Antibody Fv variants against an Aeropyrum CRM domain-containing protein

The target was a CRM domain-containing protein from Aeropyrum, and the sequence used may represent a single domain of it. The modelled site spanned helices, strands and adjoining loops. It was rich in arginine, with glycines, hydrophobic side chains and a few acidic residues in between.

Target sequence: MESVRTRVRRAHHGRADVIIGKAGVTREVLREIDARLEKKEVVKVKMLKTALKREEGGRRELARRVAGSLGARLMGVRGYTFILYRPRRGGSKVKRPSRRLLGSWVE

Starting Fv: VH: EVTLKESGPALVKPTQTLTLTCTFSGFDEYSYFMEVGWIRQPPGKALEWLANIDHEDDKYYNPSLKNRLTISKDTSKNQVVLTMTNMDPVDTATYYCARVYFQAFDVWGQGTMVTVSS VL: DIQMTQSPSSLSASVGDRVTITCLASEDPLYALAWYQQKPGKAPKLLIYAANRLQSGVPSRFSGSGSGTDYTLTISSLQPEDFATYYCQQLERYPTTFGGGTKVEIK

In silico complex, binder last:
Amino acid sequence: MESVRTRVRRAHHGRADVIIGKAGVTREVLREIDARLEKKEVVKVKMLKTALKREEGGRRELARRVAGSLGARLMGVRGYTFILYRPRRGGSKVKRPSRRLLGSWVE
Amino acid sequence: EVTLKESGPALVKPTQTLTLTCTFSGFDEYSYFMEVGWIRQPPGKALEWLANIDHEDDKYYNPSLKNRLTISKDTSKNQVVLTMTNMDPVDTATYYCARVYFQAFDVWGQGTMVTVSS
Amino acid sequence: DIQMTQSPSSLSASVGDRVTITCLASEDPLYALAWYQQKPGKAPKLLIYAANRLQSGVPSRFSGSGSGTDYTLTISSLQPEDFATYYCQQLERYPTTFGGGTKVEIK
């Protein structure tokens, strides 16, 4: 359908889906972002300045950590926002082509 | 499909500087924020992370080796270069480069064996 | 630094066995944990990322689970091609660290 790059570009113009506040990166905020990624695959996250005072590496490091915790790809950091992409696992939009060739991944 | 390949000397003398090059080719929809790392493995031993360089040119080093390592990239040549100074026989290992995707190393080169001896 | 303690260091098993390998982290990696398989003379291969997400092309008999500091790789029915060494890795923060490995051998 629409390319990932086009979806990311459109997300940059939209409102943030999730806000990370002064508590920083918590299990609760990760759970919320995870649910949004399962629903829409491309999620915009806003970082409040108070979230960043806990981060030695600043905005990029916080975004990297969130992406790593969720198995999502970091698509960009702009100002105090970042965009995550994670295709939904299972279901019709995700293909597993090597599975169809083998009962295992050994060829 | 993205592939990575390590190149460099198979034999280095103690105290010399090792320079390894990781050349990557191919492209997929997930290559937008390419990050590459180096990992080594002494014969019969565990994996040891060395360094990463991300798409913003931020560099991260194993602190036990920080003063010996330099990582850089040349995007015009699709290359990432690792330099390791003051080589010692204990640094004998297979050296791998690998791509970071989903914050894990999802594509690895085949590895290059580097032997450090007189 | 987050230290990864992997257990057991080795095990012997038969084809068809259920195999469980554990990694304990010294600090919570917030699910930013991967599992790799390595056969002799070969580069490692990614199996699991973000604690429980199966890499494309990896057989479904492999699964990851865990939370907090305790993470597990499970092979539900061991196959001949699964005799290998397995490593966990955290990437919650730098320096990223690997576990010491678990060698799975033929009984």

Every structure and every effect on binding described here came from computation, and none was measured in an experiment. HC and LC denote the antibody's heavy and light chains, with residues numbered sequentially along each chain shown. Each mutant was made from the running best and compared with it.

Mutant 1. LC Y94K replaced a tyrosine in CDR-L3 with lysine. The starting Fv could not be placed reliably on the target, so the tyrosine's contacts were unknown. The mutant came out ahead in the prediction and became the running best. LC Lys94 lay near target Arg64, a pairing of like charges that did not explain the improvement.

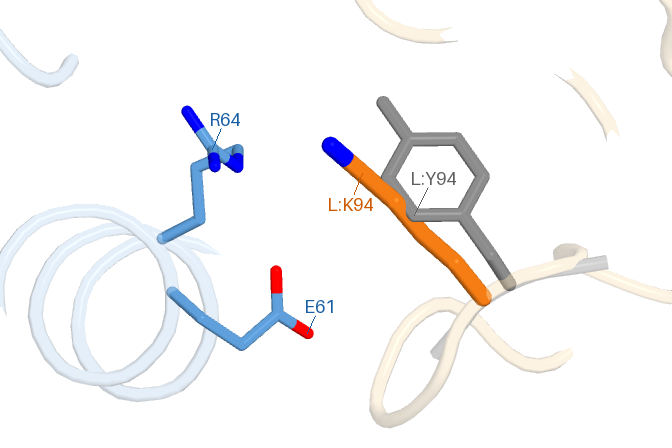
LC Y94K is shown with target Glu61 and Arg64, with the old side chain in gray, the new one in orange and target residues in blue. Only one of the repeated predictions is pictured each time, with dashes for its possible hydrogen bonds; the description keeps to bonds found in a majority of the models.

Mutant 2. LC Y49D put aspartate in place of a framework tyrosine that rested against target Gly71 and hydrogen-bonded to target Arg89. The mutation was predicted to destabilize the complex severely and was discarded. No reliable binding arrangement remained. A glycine leaves its backbone exposed to a flat ring, and the short, charged aspartate probably could not replace that cover, even on an arginine-rich target.

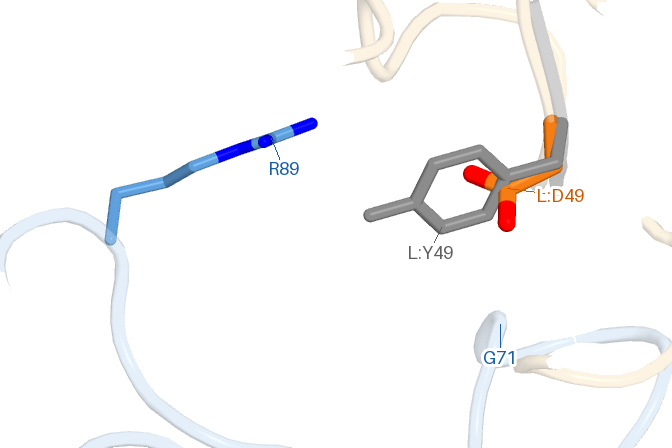
LC Y49D is shown laid onto the earlier design's pose, beside target Gly71 and Arg89.

Mutant 3. HC V100Y enlarged a CDR-H3 valine that only grazed target Arg73. This mutant came out behind in the prediction and was not kept. Its placement on the target was uncertain, so no new contacts could be assigned. One possibility is that the bulky ring disturbed the shape of the loop.

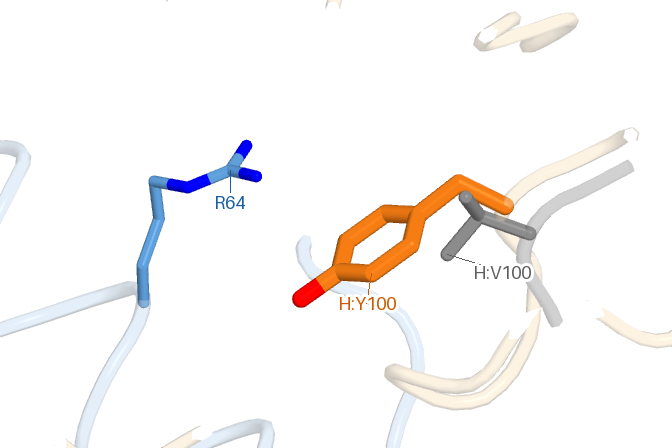
HC V100Y is shown with target Arg64.

Mutant 4. HC Y30L exchanged a CDR-H1 tyrosine, which lay against target Tyr85 and Pro87, for leucine. The mutation was predicted to boost binding and was carried forward. HC Leu30 contacted target Val4 and Tyr85, and its backbone hydrogen-bonded to target Arg73. Elsewhere, HC Glu29 met target Val4 and HC Asp58 met target Arg60, while HC Phe33 lost its packing against target Arg73. The smaller, branched side chain may have fitted this hydrophobic patch better and let neighboring residues settle closer.

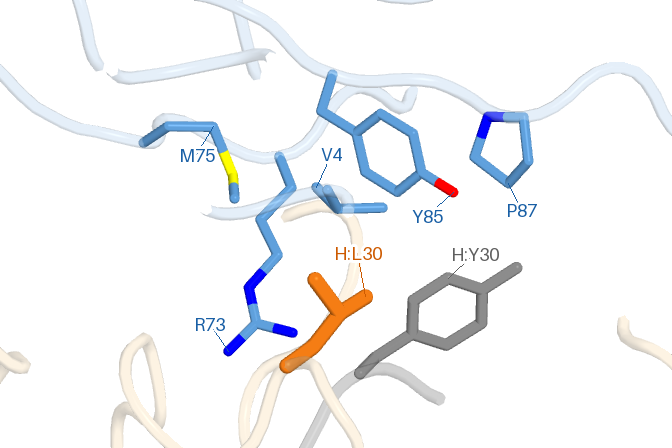
HC Y30L is shown among target Val4, Arg73, Met75, Tyr85 and Pro87.

Mutant 5. HC F33Y added a hydroxyl to a CDR-H1 phenylalanine that packed against target Arg5 and Met75 and bonded through its backbone to target Arg73. Predicted to stabilize the complex, the mutation joined the running best. HC Tyr33 made the same contacts, and HC Glu29 lost its contact with target Val4. Nothing in these contacts accounted for the gain, although a more polar ring might suit the surroundings of an arginine.

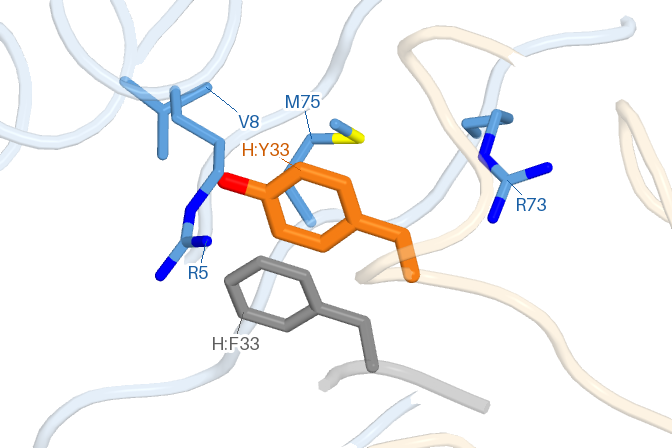
HC F33Y is shown with target Arg5, Val8, Arg73 and Met75.

Mutant 6. HC F102A removed the ring from a CDR-H3 phenylalanine that contacted target Gly71, Ala72, Arg73 and Pro87. The mutant came out far ahead in the prediction and became the running best. HC Ala102 touched only target Gly71 and Ala72, but adjacent HC Gln103 gained packing and a hydrogen bond with target Arg64. LC Lys94 also no longer sat close to that arginine. Despite its broad contacts, the ring had probably kept CDR-H3 from seating well.

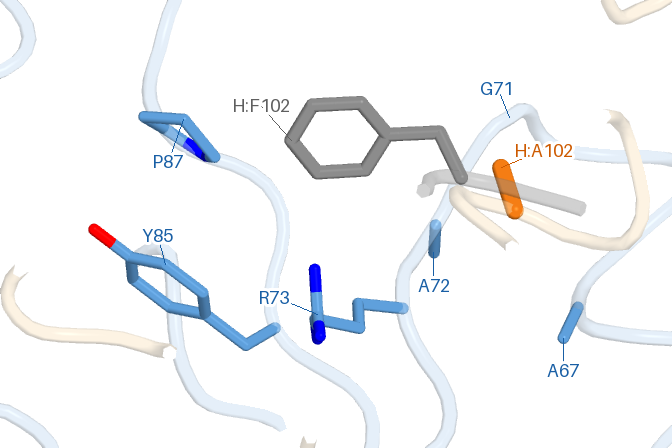
HC F102A is shown with target Ala67, Gly71, Ala72, Arg73, Tyr85 and Pro87.

Mutant 7. HC Y32F removed the hydroxyl from a CDR-H1 tyrosine lying against target Arg5. Predicted binding was essentially unchanged, and the running best stood. HC Phe32 kept the contact, although the Fv shifted on the target. The hydroxyl therefore appeared to contribute little.

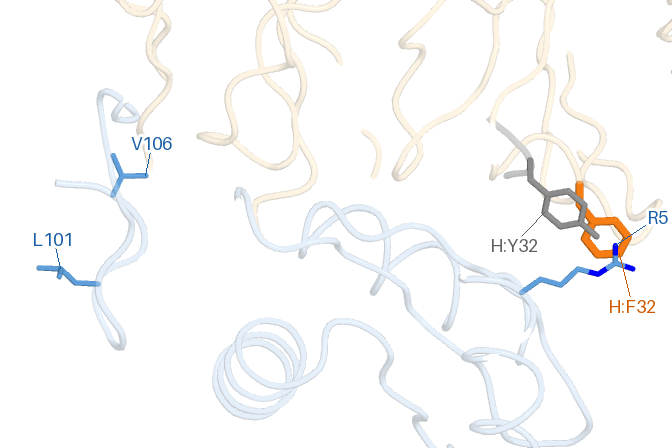
HC Y32F is shown with target Arg5, Leu101 and Val106.

Mutant 8. HC A102Q introduced a longer, polar side chain where the CDR-H3 alanine touched target Gly71 and Ala72. The mutation was predicted to diminish binding sharply, so alanine stayed. HC Gln102 retained both contacts and hydrogen-bonded to the backbone of target Gly71. HC Glu29 gained contacts with target Ser3 and Val4, and HC Leu30 traded packing against target Arg73 for a backbone hydrogen bond. However, HC Gln103 lost its packing and hydrogen bond with target Arg64. Since phenylalanine and glutamine both fared much worse than alanine, size seemed to matter more here than polarity.

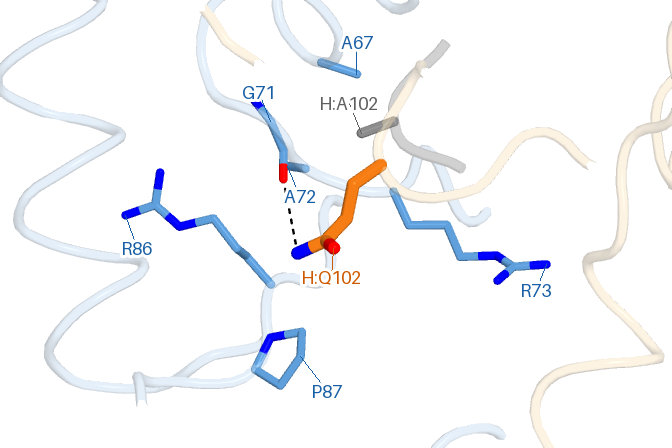
HC A102Q is shown with target Ala67, Gly71, Ala72, Arg73, Arg86 and Pro87.

Mutant 9. LC E92W substituted tryptophan for a CDR-L3 glutamate that packed against target Arg65 and formed a salt bridge with it. The prediction put this mutant ahead, and it became the running best. LC Trp92 lay against target Val25 and Arg65, with a hydrogen bond from its backbone to the arginine. The Fv shifted, LC Ala32 met target Ser69, and LC Lys94 formed a salt bridge with target Glu61. Broader packing by the indole, together with these new contacts, probably outweighed the lost charge pair.

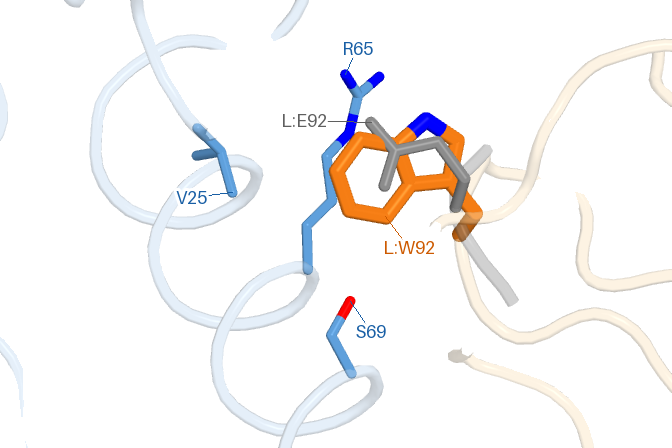
LC E92W is shown beside target Val25, Arg65 and Ser69.

Mutant 10. LC R93N placed a neutral asparagine where a CDR-L3 arginine lay against the like-charged target Arg65. The mutant came out level in the prediction and was not adopted. LC Asn93 hydrogen-bonded to target Arg65, and LC Tyr49 to target Arg89, but the salt bridge between LC Lys94 and target Glu61 disappeared. That loss may have offset the new bonds and the relief from repulsion.

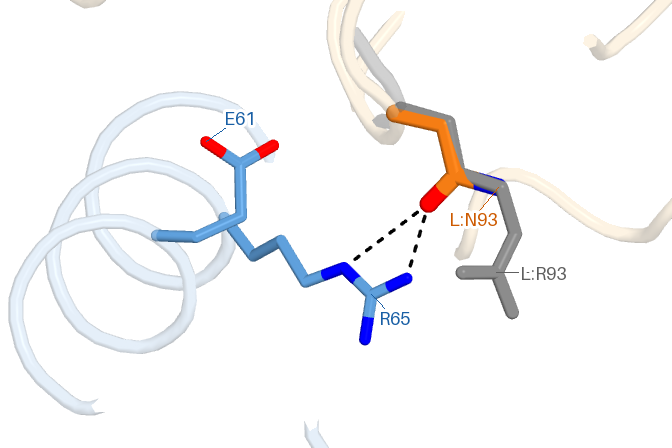
LC R93N is shown with target Glu61 and Arg65.

Mutant 11. LC Y31M changed a CDR-L1 tyrosine that made only glancing contact with target Arg27, Gly68 and Ser69. The mutation had no appreciable effect on predicted binding, and tyrosine was retained. LC Met31 brushed target Gly68 and Ser69. Neither side chain engaged the target closely, which likely made the exchange easy to tolerate.

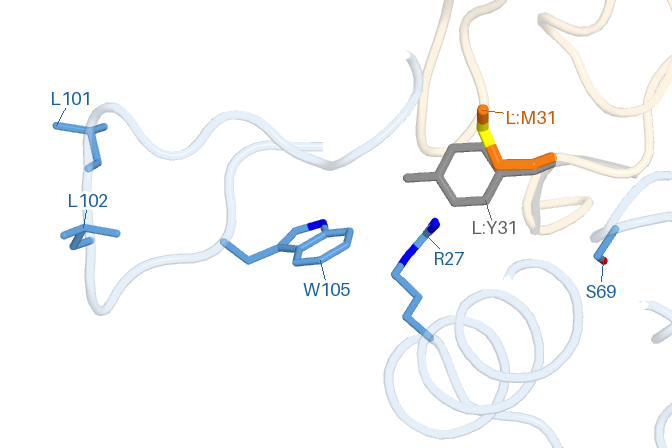
LC Y31M is shown with target Arg27, Ser69, Leu101, Leu102 and Trp105.

Mutant 12. HC Y60L replaced a CDR-H2 tyrosine that rested on target Arg64. The predicted stability of the complex stayed about the same, leaving the running best in place. HC Leu60 preserved the contact. HC Asp58 switched its salt bridge from target Arg60 to Arg64, while HC Glu35 lost its bridge to target Arg64 and HC His55 its packing against target Met75. Leucine apparently supplied enough nonpolar surface, and the surrounding contacts rearranged at little net cost.

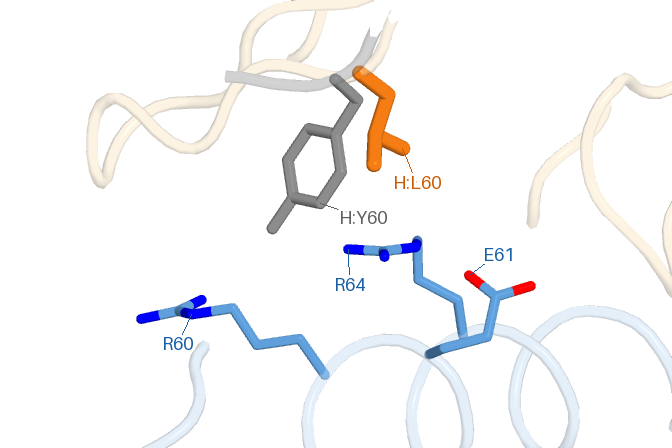
HC Y60L is shown beside target Arg60, Glu61 and Arg64.

Mutant 13. HC Y33D put an acid in place of the CDR-H1 ring that contacted target Arg5 and Met75. The mutation was predicted to destabilize the complex and was dropped. HC Asp33 formed a salt bridge with target Arg73 but gave up the ring's packing. HC Glu56 also lost its hydrogen bond to the backbone of target Val77, while LC Tyr31 gained one to target Arg27. Aromatic packing seemed to be worth more at this position than an added charge pair.

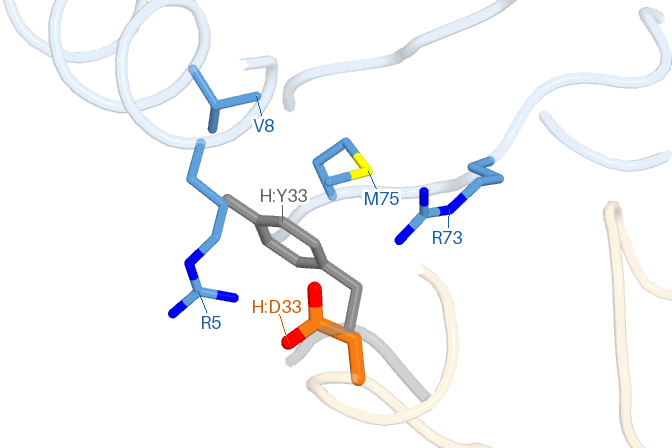
HC Y33D is shown with target Arg5, Val8, Arg73 and Met75.

Mutant 14. LC D28E lengthened a CDR-L1 aspartate that formed a salt bridge with target Arg27. The mutant came out neither ahead nor behind in the prediction, and aspartate was kept. LC Glu28 made the same bridge, suggesting that the flexible arginine could accommodate either acid.

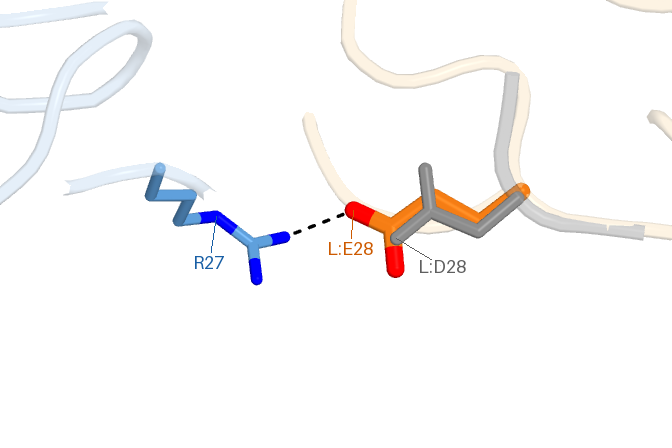
LC D28E is shown with target Arg27.

Mutant 15. LC L30D introduced aspartate at a CDR-L1 leucine that lay along target Arg27 and hydrogen-bonded through its backbone to target Ser69. Predicted to diminish binding, the mutation was set aside. LC Asp30 kept only the backbone bond and formed no salt bridge with the arginine. The Fv shifted, separating LC Ala32 from target Ser69 and LC Trp92 from target Val25, and bringing HC Arg99 near the like charge of target Arg73. The leucine's nonpolar contact had probably helped hold the light chain in position.

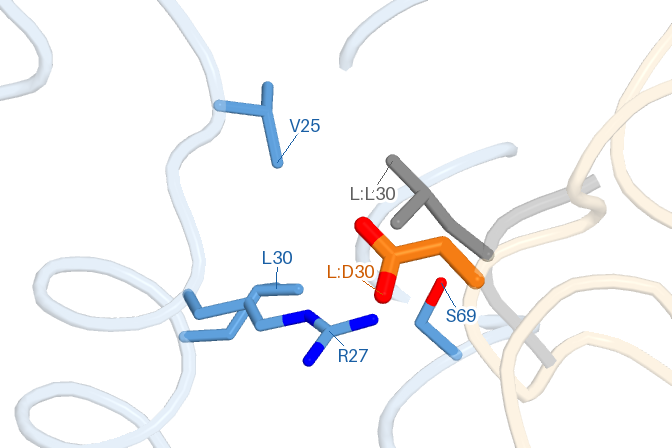
LC L30D is shown with target Val25, Arg27, Leu30 and Ser69.

Mutant 16. HC E35Y exchanged a CDR-H1 glutamate, salt-bridged to target Arg64, for tyrosine. The prediction placed the mutant behind the running best, and glutamate remained. HC Tyr35 hydrogen-bonded to the backbone of target Leu74, but the salt bridge was gone, as was the hydrogen bond from HC Gln103 to target Arg64. The new bond presumably could not compensate for the looser hold on that arginine.

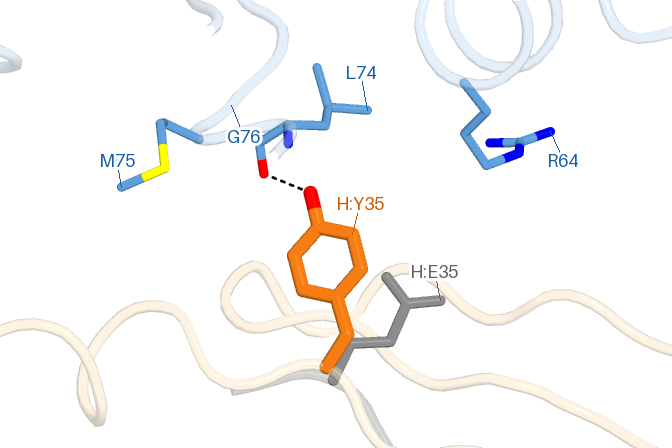
HC E35Y is shown with target Arg64, Leu74, Met75 and Gly76.

Mutant 17. HC Y32A cut the CDR-H1 tyrosine lying against target Arg5 back to alanine. Predicted binding was much as before, and the mutation was not carried forward. HC Ala32 made no consistent contact with the target, while LC Tyr31 gained a hydrogen bond to target Arg27. Together with HC Y32F, this suggested that neither the hydroxyl nor the ring was essential.

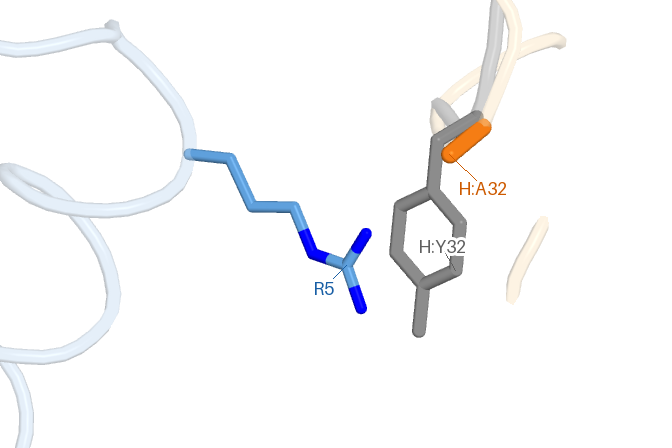
HC Y32A is shown with target Arg5.

The best design overall was mutant 9, which combined HC Y30L, F33Y and F102A with LC E92W and Y94K. It came out far ahead of the starting Fv in the prediction, and its interface was modelled with confidence.

Final Fv: VH: EVTLKESGPALVKPTQTLTLTCTFSGFDELSYYMEVGWIRQPPGKALEWLANIDHEDDKYYNPSLKNRLTISKDTSKNQVVLTMTNMDPVDTATYYCARVYAQAFDVWGQGTMVTVSS VL: DIQMTQSPSSLSASVGDRVTITCLASEDPLYALAWYQQKPGKAPKLLIYAANRLQSGVPSRFSGSGSGTDYTLTISSLQPEDFATYYCQQLWRKPTTFGGGTKVEIK

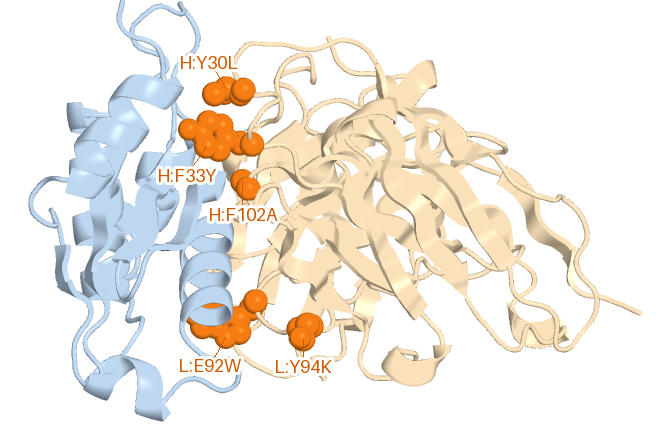
The whole final complex is shown with the target in pale blue, the Fv in pale orange and the side chains that differ from the start as orange spheres.

Overall, the predictions favored a binder that met this basic surface with hydrophobic packing as well as complementary charge. On the heavy chain, that meant leucine at position 30 against target Val4, Arg73 and Tyr85, and tyrosine at position 33 against target Arg5 and Met75. On the light chain, it meant Leu30 along target Arg27, Tyr49 over target Gly71, and Trp92 across target Val25 and Arg65. A small side chain was strongly favored at HC position 102, facing target Gly71 and Ala72, probably because it let HC Gln103 reach target Arg64.

Among charged residues, the predictions favored HC Glu35, paired with target Arg64, and LC Lys94, which paired with target Glu61 in the final model. Either acid served at LC position 28 opposite target Arg27. Further salt bridges joined HC Glu56 and Asp58 to target Arg60, and LC Arg53 to target Asp34, but these positions were not varied. HC positions 32 and 60 and LC positions 31 and 93 tolerated the substitutions tried.

The predictions disfavored added bulk at HC positions 100 and 102 and tyrosine in place of HC Glu35. They also disfavored trading the packing residues HC Tyr33, LC Leu30 or LC Tyr49 for aspartate, even though each had a target arginine close by.